Mutating a minibinder against the ribonuclease P protein component

The target is the ribonuclease P protein component from Gammaproteobacteria.

Target sequence: MSDTNFPRQVRLLTAGDFSRVFERADAKAQTSQLLILARRNDLGIARMGLVVAKKHAKRAVDRNQIKRIVRESFRHHQSELENFDCVVLSRNGAKDLDKLKLRHMVDQLWTRLGQKSNGNRSRSKQRKA

Starting binder sequence: DEYFDVKKFFSSIKRRVKKAPGKKGKKKLKKKFDKLVEAAKKLEKSSGSSREENLEDFLESMSEFFESAFEIIKELKKKEKSQ

Co-folded model of the target and the binder:
Amino acid sequence: MSDTNFPRQVRLLTAGDFSRVFERADAKAQTSQLLILARRNDLGIARMGLVVAKKHAKRAVDRNQIKRIVRESFRHHQSELENFDCVVLSRNGAKDLDKLKLRHMVDQLWTRLGQKSNGNRSRSKQRKA
Amino acid sequence: DEYFDVKKFFSSIKRRVKKAPGKKGKKKLKKKFDKLVEAAKKLEKSSGSSREENLEDFLESMSEFFESAFEIIKELKKKEKSQ
Repeated sequence: MSDTNFPRQVRLLTAGDFSRVFERADAKAQTSQLLILARRNDLGIARMGLVVAKKHAKRAVDRNQIKRIVRESFRHHQSELENFDCVVLSRNGAKDLDKLKLRHMVDQLWTRLGQKSNGNRSRSKQRKA
Repeated sequence: DEYFDVKKFFSSIKRRVKKAPGKKGKKKLKKKFDKLVEAAKKLEKSSGSSREENLEDFLESMSEFFESAFEIIKELKKKEKSQ
């Protein structure tokens, strides 16, 4: 239904896609309710995958609300996250945040993560051979 | 690249369980590792209708494993600095 806001090319789709990020994260940002792990990719775009654990939000409606808010926030921050594969993980208390607090929290997490990506952005000229 | 080397991945994860400090840490991670292995087997055997749900279960198990691993590492760093 909302595939137009979160197209397949910016999704982590396979177990391998997620496993790469879990195995070695190059950057991390977190609160007590959300964790984002990021690993650099060679694709020139930001991609995202979501894991909202059933033990953190038993009701499907609560999990879907968290997913929708996180996906929408990601869409607005994609240019800041160039070349990162990101895995967003729920933690305890994620379902108890209202929509606005959750959105503000995840917006801040993306911004912090993007500042870590910018640490080596455009510092060196790229020499063409 | 869609290719996922299940054997290599689980060898890497198993090594983290063995390197976990303390008996309690090793037991906790091993329990979650065993759950992760079972979810991976179920996903690998998936055909058709159950695959998406089995992928979510696998990812949930992986998330639980790594969340526990991060917690154990965080506790150890606190102890090292206080000692």

All structures and binding outcomes here are computed predictions, not measurements.

What does Ser63Val/Phe66Met do to the binder's interaction with the target?

Prediction: Nothing notable, so the starting binder remains the parent sequence, meaning the best design so far. Position 63 trades target Leu89 for Val51, while Met66 keeps the contact with target Phe22. Both new side chains are nonpolar, which plausibly suits these neighbours.

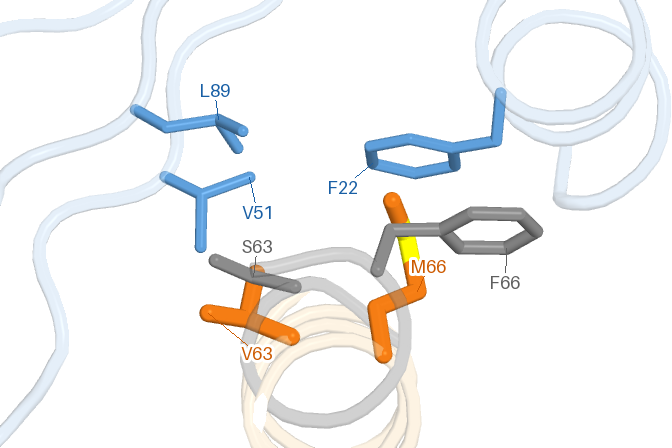
Ser63Val/Phe66Met, with old side chains gray, new ones orange, and target Phe22, Val51 and Leu89 blue. Dashes in these pictures mark polar contacts in a single prediction; only those that persist from model to model count as bonds in the text.

Where does the Glu53Lys variant land relative to the parent sequence?

Prediction: On par, and it is not kept. Binder Glu53 only grazes target Lys54, and lysine finds no lasting partner, suggesting a peripheral position even though the binder shifts.

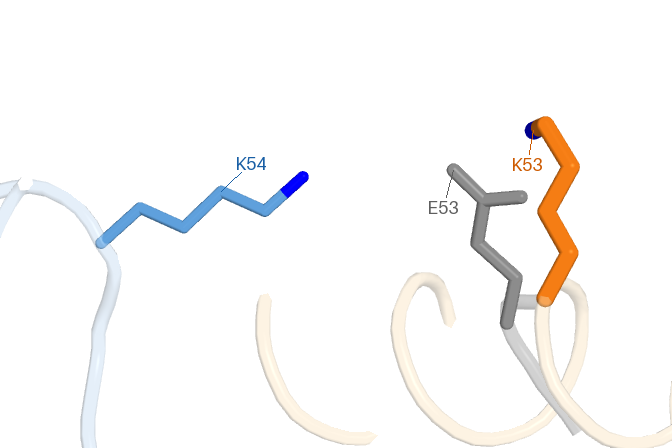
Glu53Lys beside target Lys54.

Would I regret ordering Asp5Met?

Prediction: No, binding improves greatly, and this becomes the parent sequence. Binder Asp5 has no stable contact, whereas Met5 lies against target Ala15 and Gly16. These small residues probably leave a helix surface that a nonpolar chain covers better than a carboxylate. The binder also shifts, letting its Lys8 form a salt bridge with target Glu23.

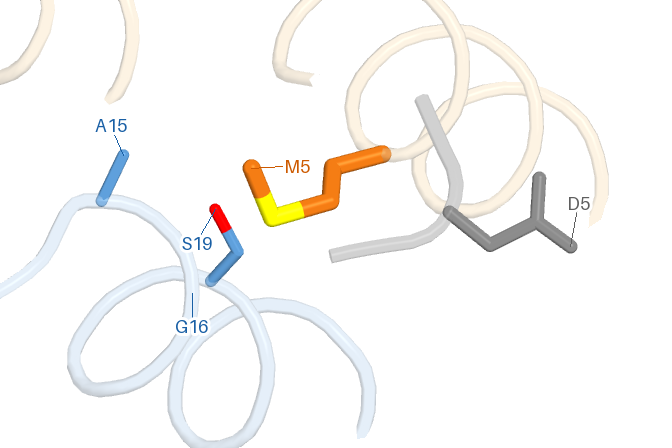
Asp5Met near target Ala15, Gly16 and Ser19, with the old binder laid onto the new pose.

Is Leu55Ala/Glu67Pro better, worse or the same as the parent sequence?

Prediction: Worse, so it is dropped. Position 55 moves from target Ala15 to Phe18 as the binder resettles, and Pro67 gives up the salt bridge to target Arg91. Proline may also distort the helix, but neither mutation is tested alone.

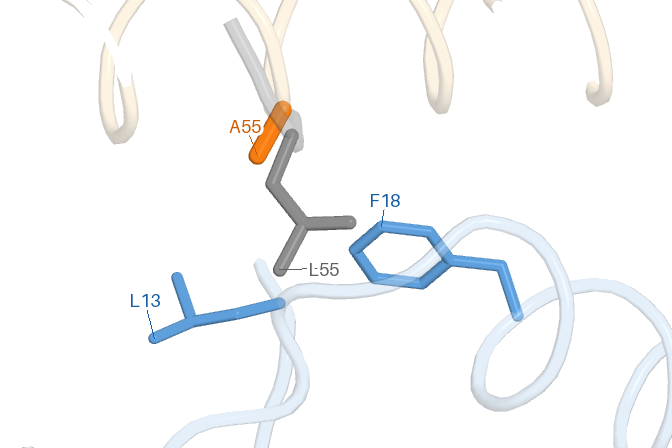
Leu55Ala near target Leu13 and Phe18, with the old binder laid onto the new pose.

How does Leu55Val/Met62Asn affect the interaction?

Prediction: It loosens it, and the parent sequence stays. Val55 reaches target Thr14 and Phe18 as well as Ala15, but Asn62 loses methionine's contact with target Phe22. A short polar amide is probably a poor partner for that ring.

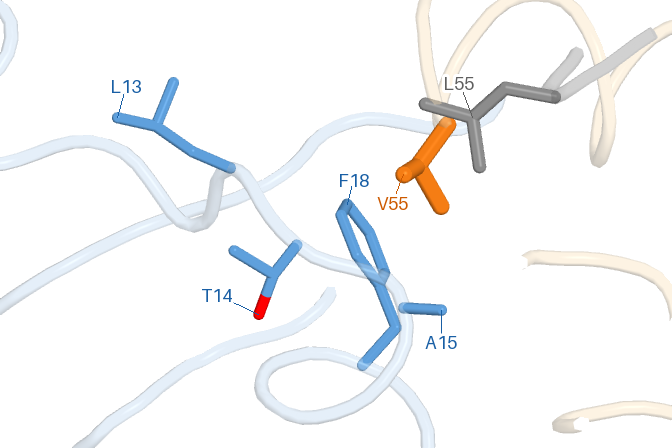
Leu55Val with target Leu13, Thr14, Ala15 and Phe18.

Where does Lys8Tyr stand against the parent sequence?

Prediction: Far below it. Lys8 rests against target Glu23 and pairs with its charge, while neutral tyrosine makes no lasting contact. The lost attraction and an accompanying shift of the binder may both contribute.

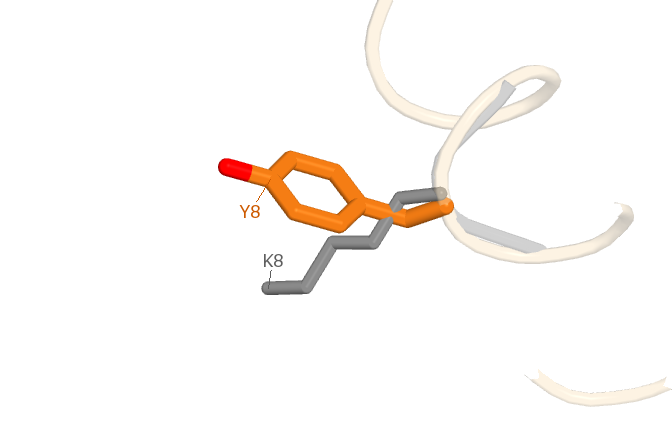
Lys8Tyr, with the old binder laid onto the new pose and no target residue close enough to draw.

Is Ser12Asn/Met62Ile an order I would regret?

Prediction: Probably; binding gets much worse. Position 12 loses a glancing contact with target Glu23, while Ile62 still meets target Phe22. These local changes explain little, but the binder moves and its Met5 leaves target Ala15 and Gly16, which may account for the drop.

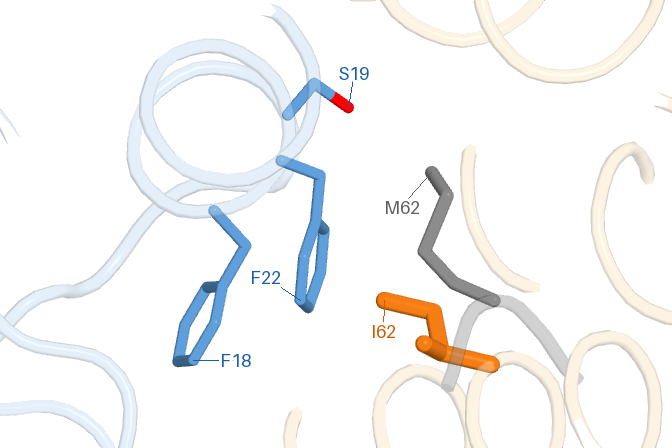
Met62Ile with target Phe18, Ser19 and Phe22.

Does Phe58Pro/Phe70His bind better than the parent sequence, worse, or the same?

Prediction: Worse. Pro58 loses phenylalanine's contact with target Ala15, and position 70 moves from target Lys28 and Gln30 to Leu35. Proline lacks the backbone hydrogen-bond donor a helix needs, so it may unsettle the binder's third helix.

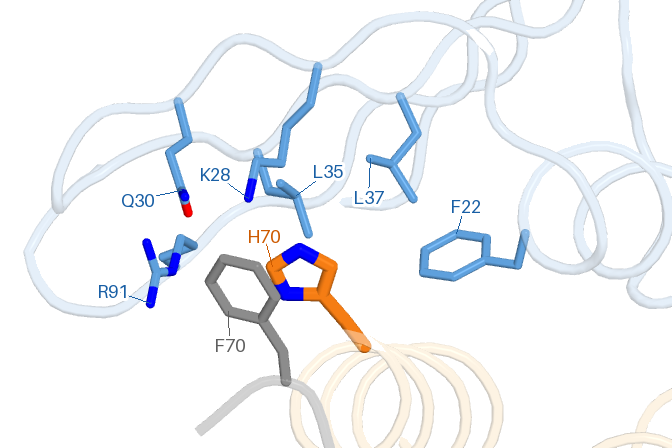
Phe70His among target Phe22, Lys28, Gln30, Leu35, Leu37 and Arg91.

What happens to the interaction with Met5Gln/Met62Tyr?

Prediction: It tightens, and both mutations enter the parent sequence. Gln5 exchanges packing against target Ala15 and Gly16 for a hydrogen bond to Ser19. Tyr62 keeps the contact with target Phe22 and adds Ser19. An amide suits serine's hydroxyl and a broad ring can span both residues, so either mutation could be responsible. The gain comes despite losing binder Lys8's salt bridge.

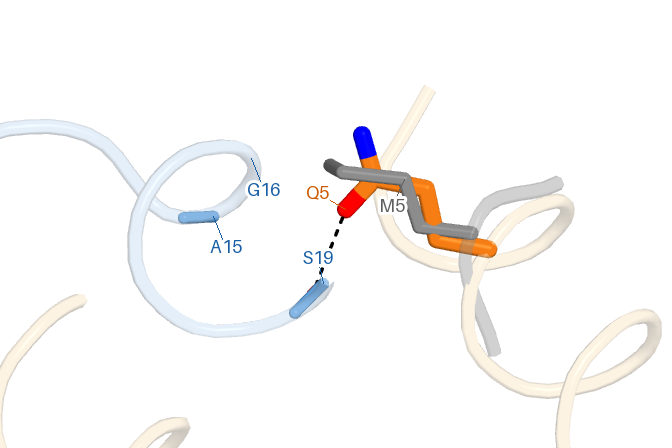
Met5Gln with target Ala15, Gly16 and Ser19.

Where does Phe58Val/Ser63Trp land relative to this parent sequence?

Prediction: Far below it. In the parent sequence, Phe58 meets target Ala15 and Ser63 meets target Leu89. The variant cannot be placed reliably, so its contacts are unknown. Valine may be too short, or tryptophan too bulky.

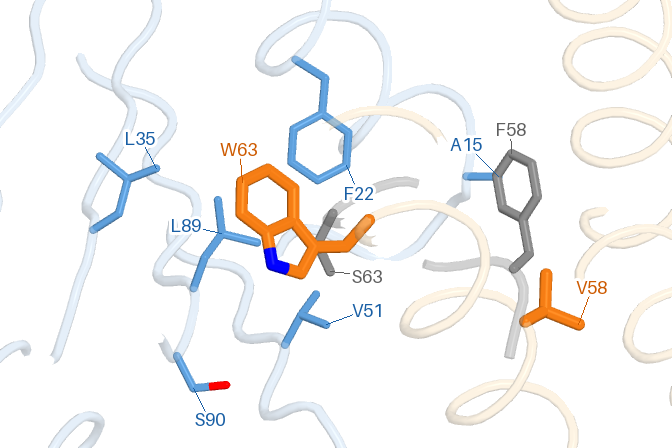
Phe58Val/Ser63Trp with target Ala15, Phe22, Leu35, Val51, Leu89 and Ser90.

Would I be sorry to have ordered Glu2Met?

Prediction: Not really; binding is about unchanged, and the parent sequence stays. Met2 keeps the contact with target Ala15 and adds Ser19, but binder Gln5 loses its hydrogen bond to that serine. The effects may cancel.

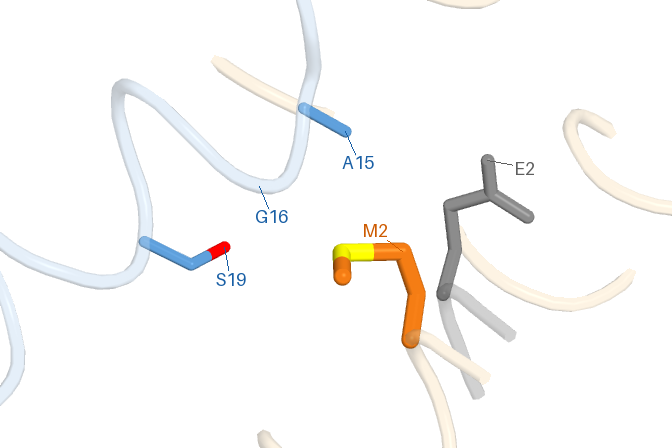
Glu2Met near target Ala15, Gly16 and Ser19.

Is Phe58Met/Tyr62Ala better, worse or the same for binding?

Prediction: Much worse. Met58 only brushes target Ala15, where phenylalanine packs, and Ala62 keeps target Phe22 but loses Ser19. Removing both rings probably leaves this target helix less well covered.

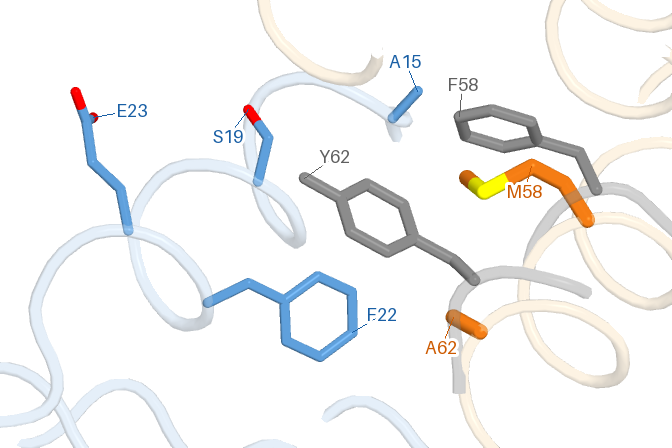
Phe58Met/Tyr62Ala with target Ala15, Ser19, Phe22 and Glu23.

What does Phe9Lys/Glu64Asp do to the interaction?

Prediction: It loosens it sharply. Binder Phe9 lies against target Glu23, and binder Glu64 against target Lys55, but their replacements hardly reach those partners. Both new pairings have opposite charges, which apparently cannot make up for lost packing.

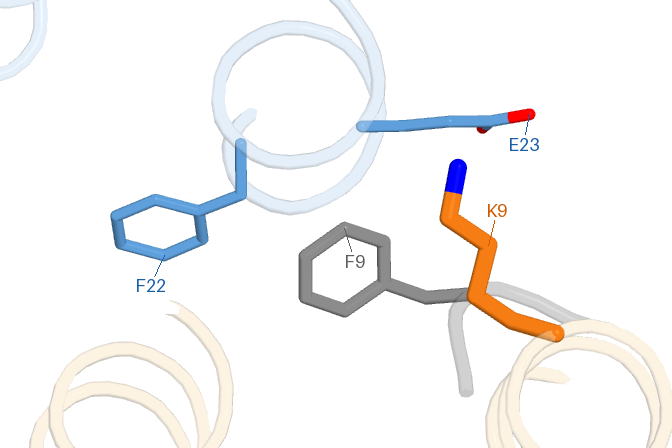
Phe9Lys beside target Phe22 and Glu23.

How does Gln5Gly place against the parent sequence?

Prediction: Far below it. Glycine loses the hydrogen bond to target Ser19 and only skims Glu23. With the earlier methionine result, this suggests position 5 needs a side chain long enough to engage the target helix. Glycine may also destabilize the binder's first helix.

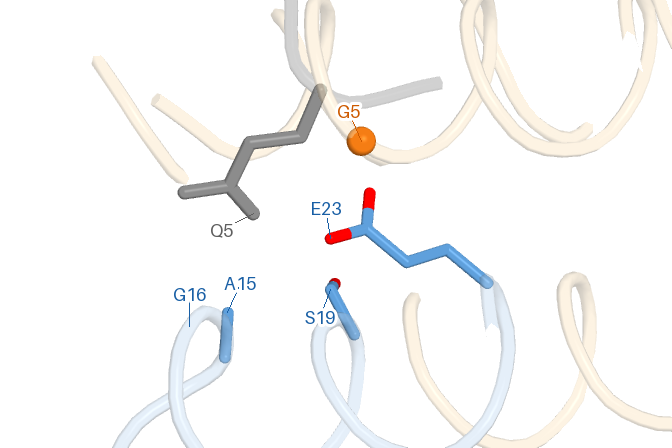
Gln5Gly with target Ala15, Gly16, Ser19 and Glu23.

Would I regret ordering Phe66Val/Glu67Asp?

Prediction: Probably; binding is far weaker. Val66 retains target Phe22 but loses Leu37, and Asp67 reduces the salt bridge with target Arg91 to a marginal contact. Each side chain keeps its general character but shortens, so reach is a likely problem.

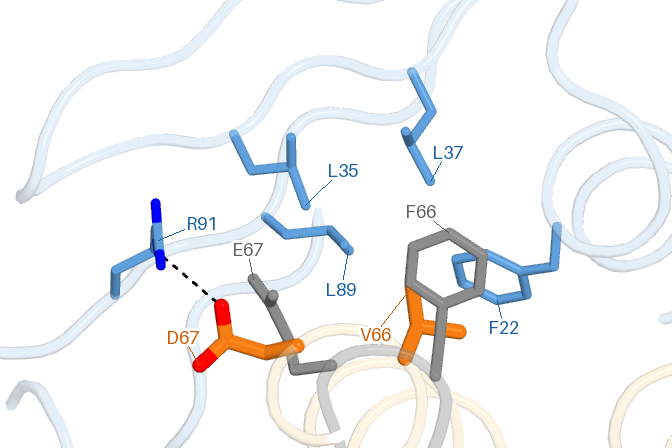
Phe66Val/Glu67Asp with target Phe22, Leu35, Leu37, Leu89 and Arg91.

Is Glu2Pro/Phe70Asp better, worse or the same as the parent sequence?

Prediction: Better, and both mutations are carried forward. Asp70 replaces packing against target Lys28 with a salt bridge. Position 2 eases away from target Ala15, while binder Gln5 adds packing against target Ser19. The charge pair is a plausible cause, though Pro2 may contribute, since proline is often comfortable at a helix's start.

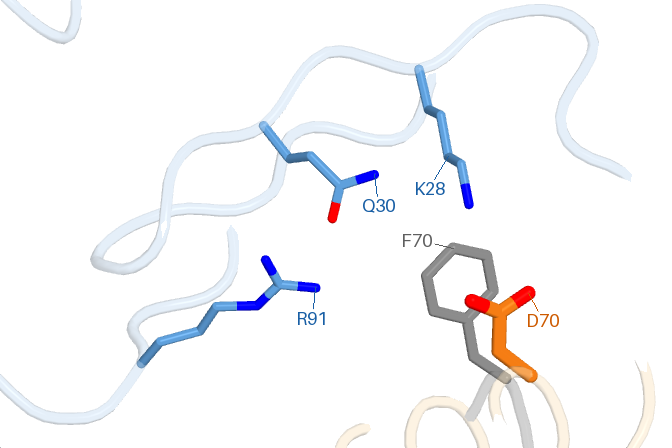
Phe70Asp near target Lys28, Gln30 and Arg91.

What effect does Arg51His/Glu80Lys have on the interaction?

Prediction: It weakens it greatly. Neither original residue holds a target contact; His51 just grazes target Leu13, and Lys80 stays unengaged. Binder Asp70 loses its salt bridge to target Lys28, but contacts at the mutated sites do not explain the result.

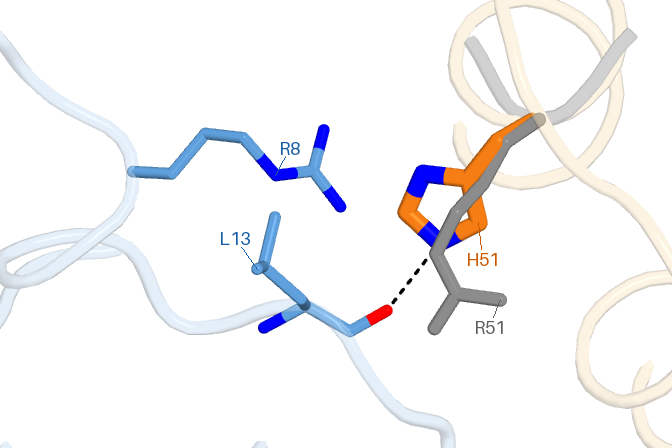
Arg51His near target Arg8 and Leu13, with the old binder laid onto the new pose.

Where does Ser12Arg/Phe66Tyr land relative to the parent sequence?

Prediction: On par, so it is not adopted. Tyr66 meets target Phe22, Leu35 and Leu37 just as phenylalanine does. Position 12, previously without a stable partner, gains a hydrogen bond to the backbone of target Glu23, with no evident net benefit.

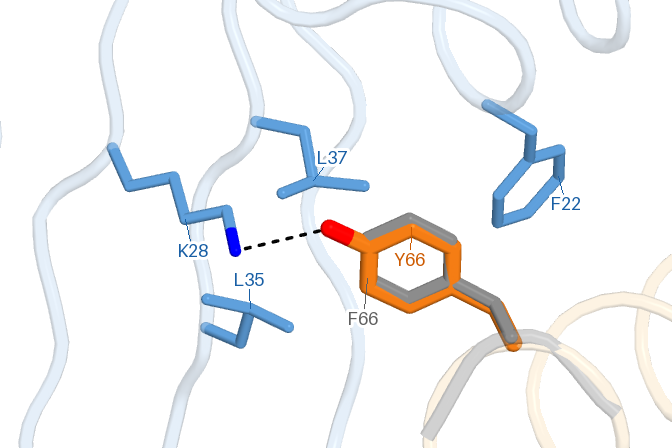
Phe66Tyr with target Phe22, Lys28, Leu35 and Leu37.

The best design overall is Glu2Pro/Asp5Gln/Met62Tyr/Phe70Asp, predicted to bind far better than the starting binder, with a confidently modelled interface.

Final sequence: DPYFQVKKFFSSIKRRVKKAPGKKGKKKLKKKFDKLVEAAKKLEKSSGSSREENLEDFLESYSEFFESADEIIKELKKKEKSQ

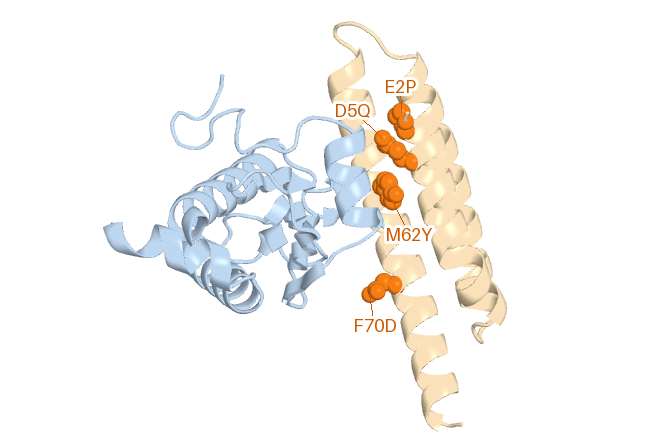
The final complex, with the target pale blue, the binder pale orange and side chains that differ from the start as orange spheres.

The predictions favor a binder whose third helix covers the target's nonpolar surface: Leu55 and Phe58 on target Ala15, Leu59 on target Phe18 and Val51, Tyr62 on target Ser19 and Phe22, and a large side chain at 66, such as phenylalanine or tyrosine, on target Phe22, Leu35 and Leu37. Serine or valine appears to fit at 63. Around this patch, they favor acidic Glu64, Glu67 and Asp70 facing target Lys55, Arg91 and Lys28, respectively. On the first helix, they favor a long, uncharged side chain at 5, with Lys8 and Phe9 beside target Glu23.

The predictions disfavor glycine or aspartate at binder position 5 and tyrosine at 8. Less certainly, because those mutations come in pairs, they disfavor proline within the third helix, tryptophan at 63, lysine at 9, and shortening the side chains at 55, 58, 62, 64 or 67, or reducing 66 to valine.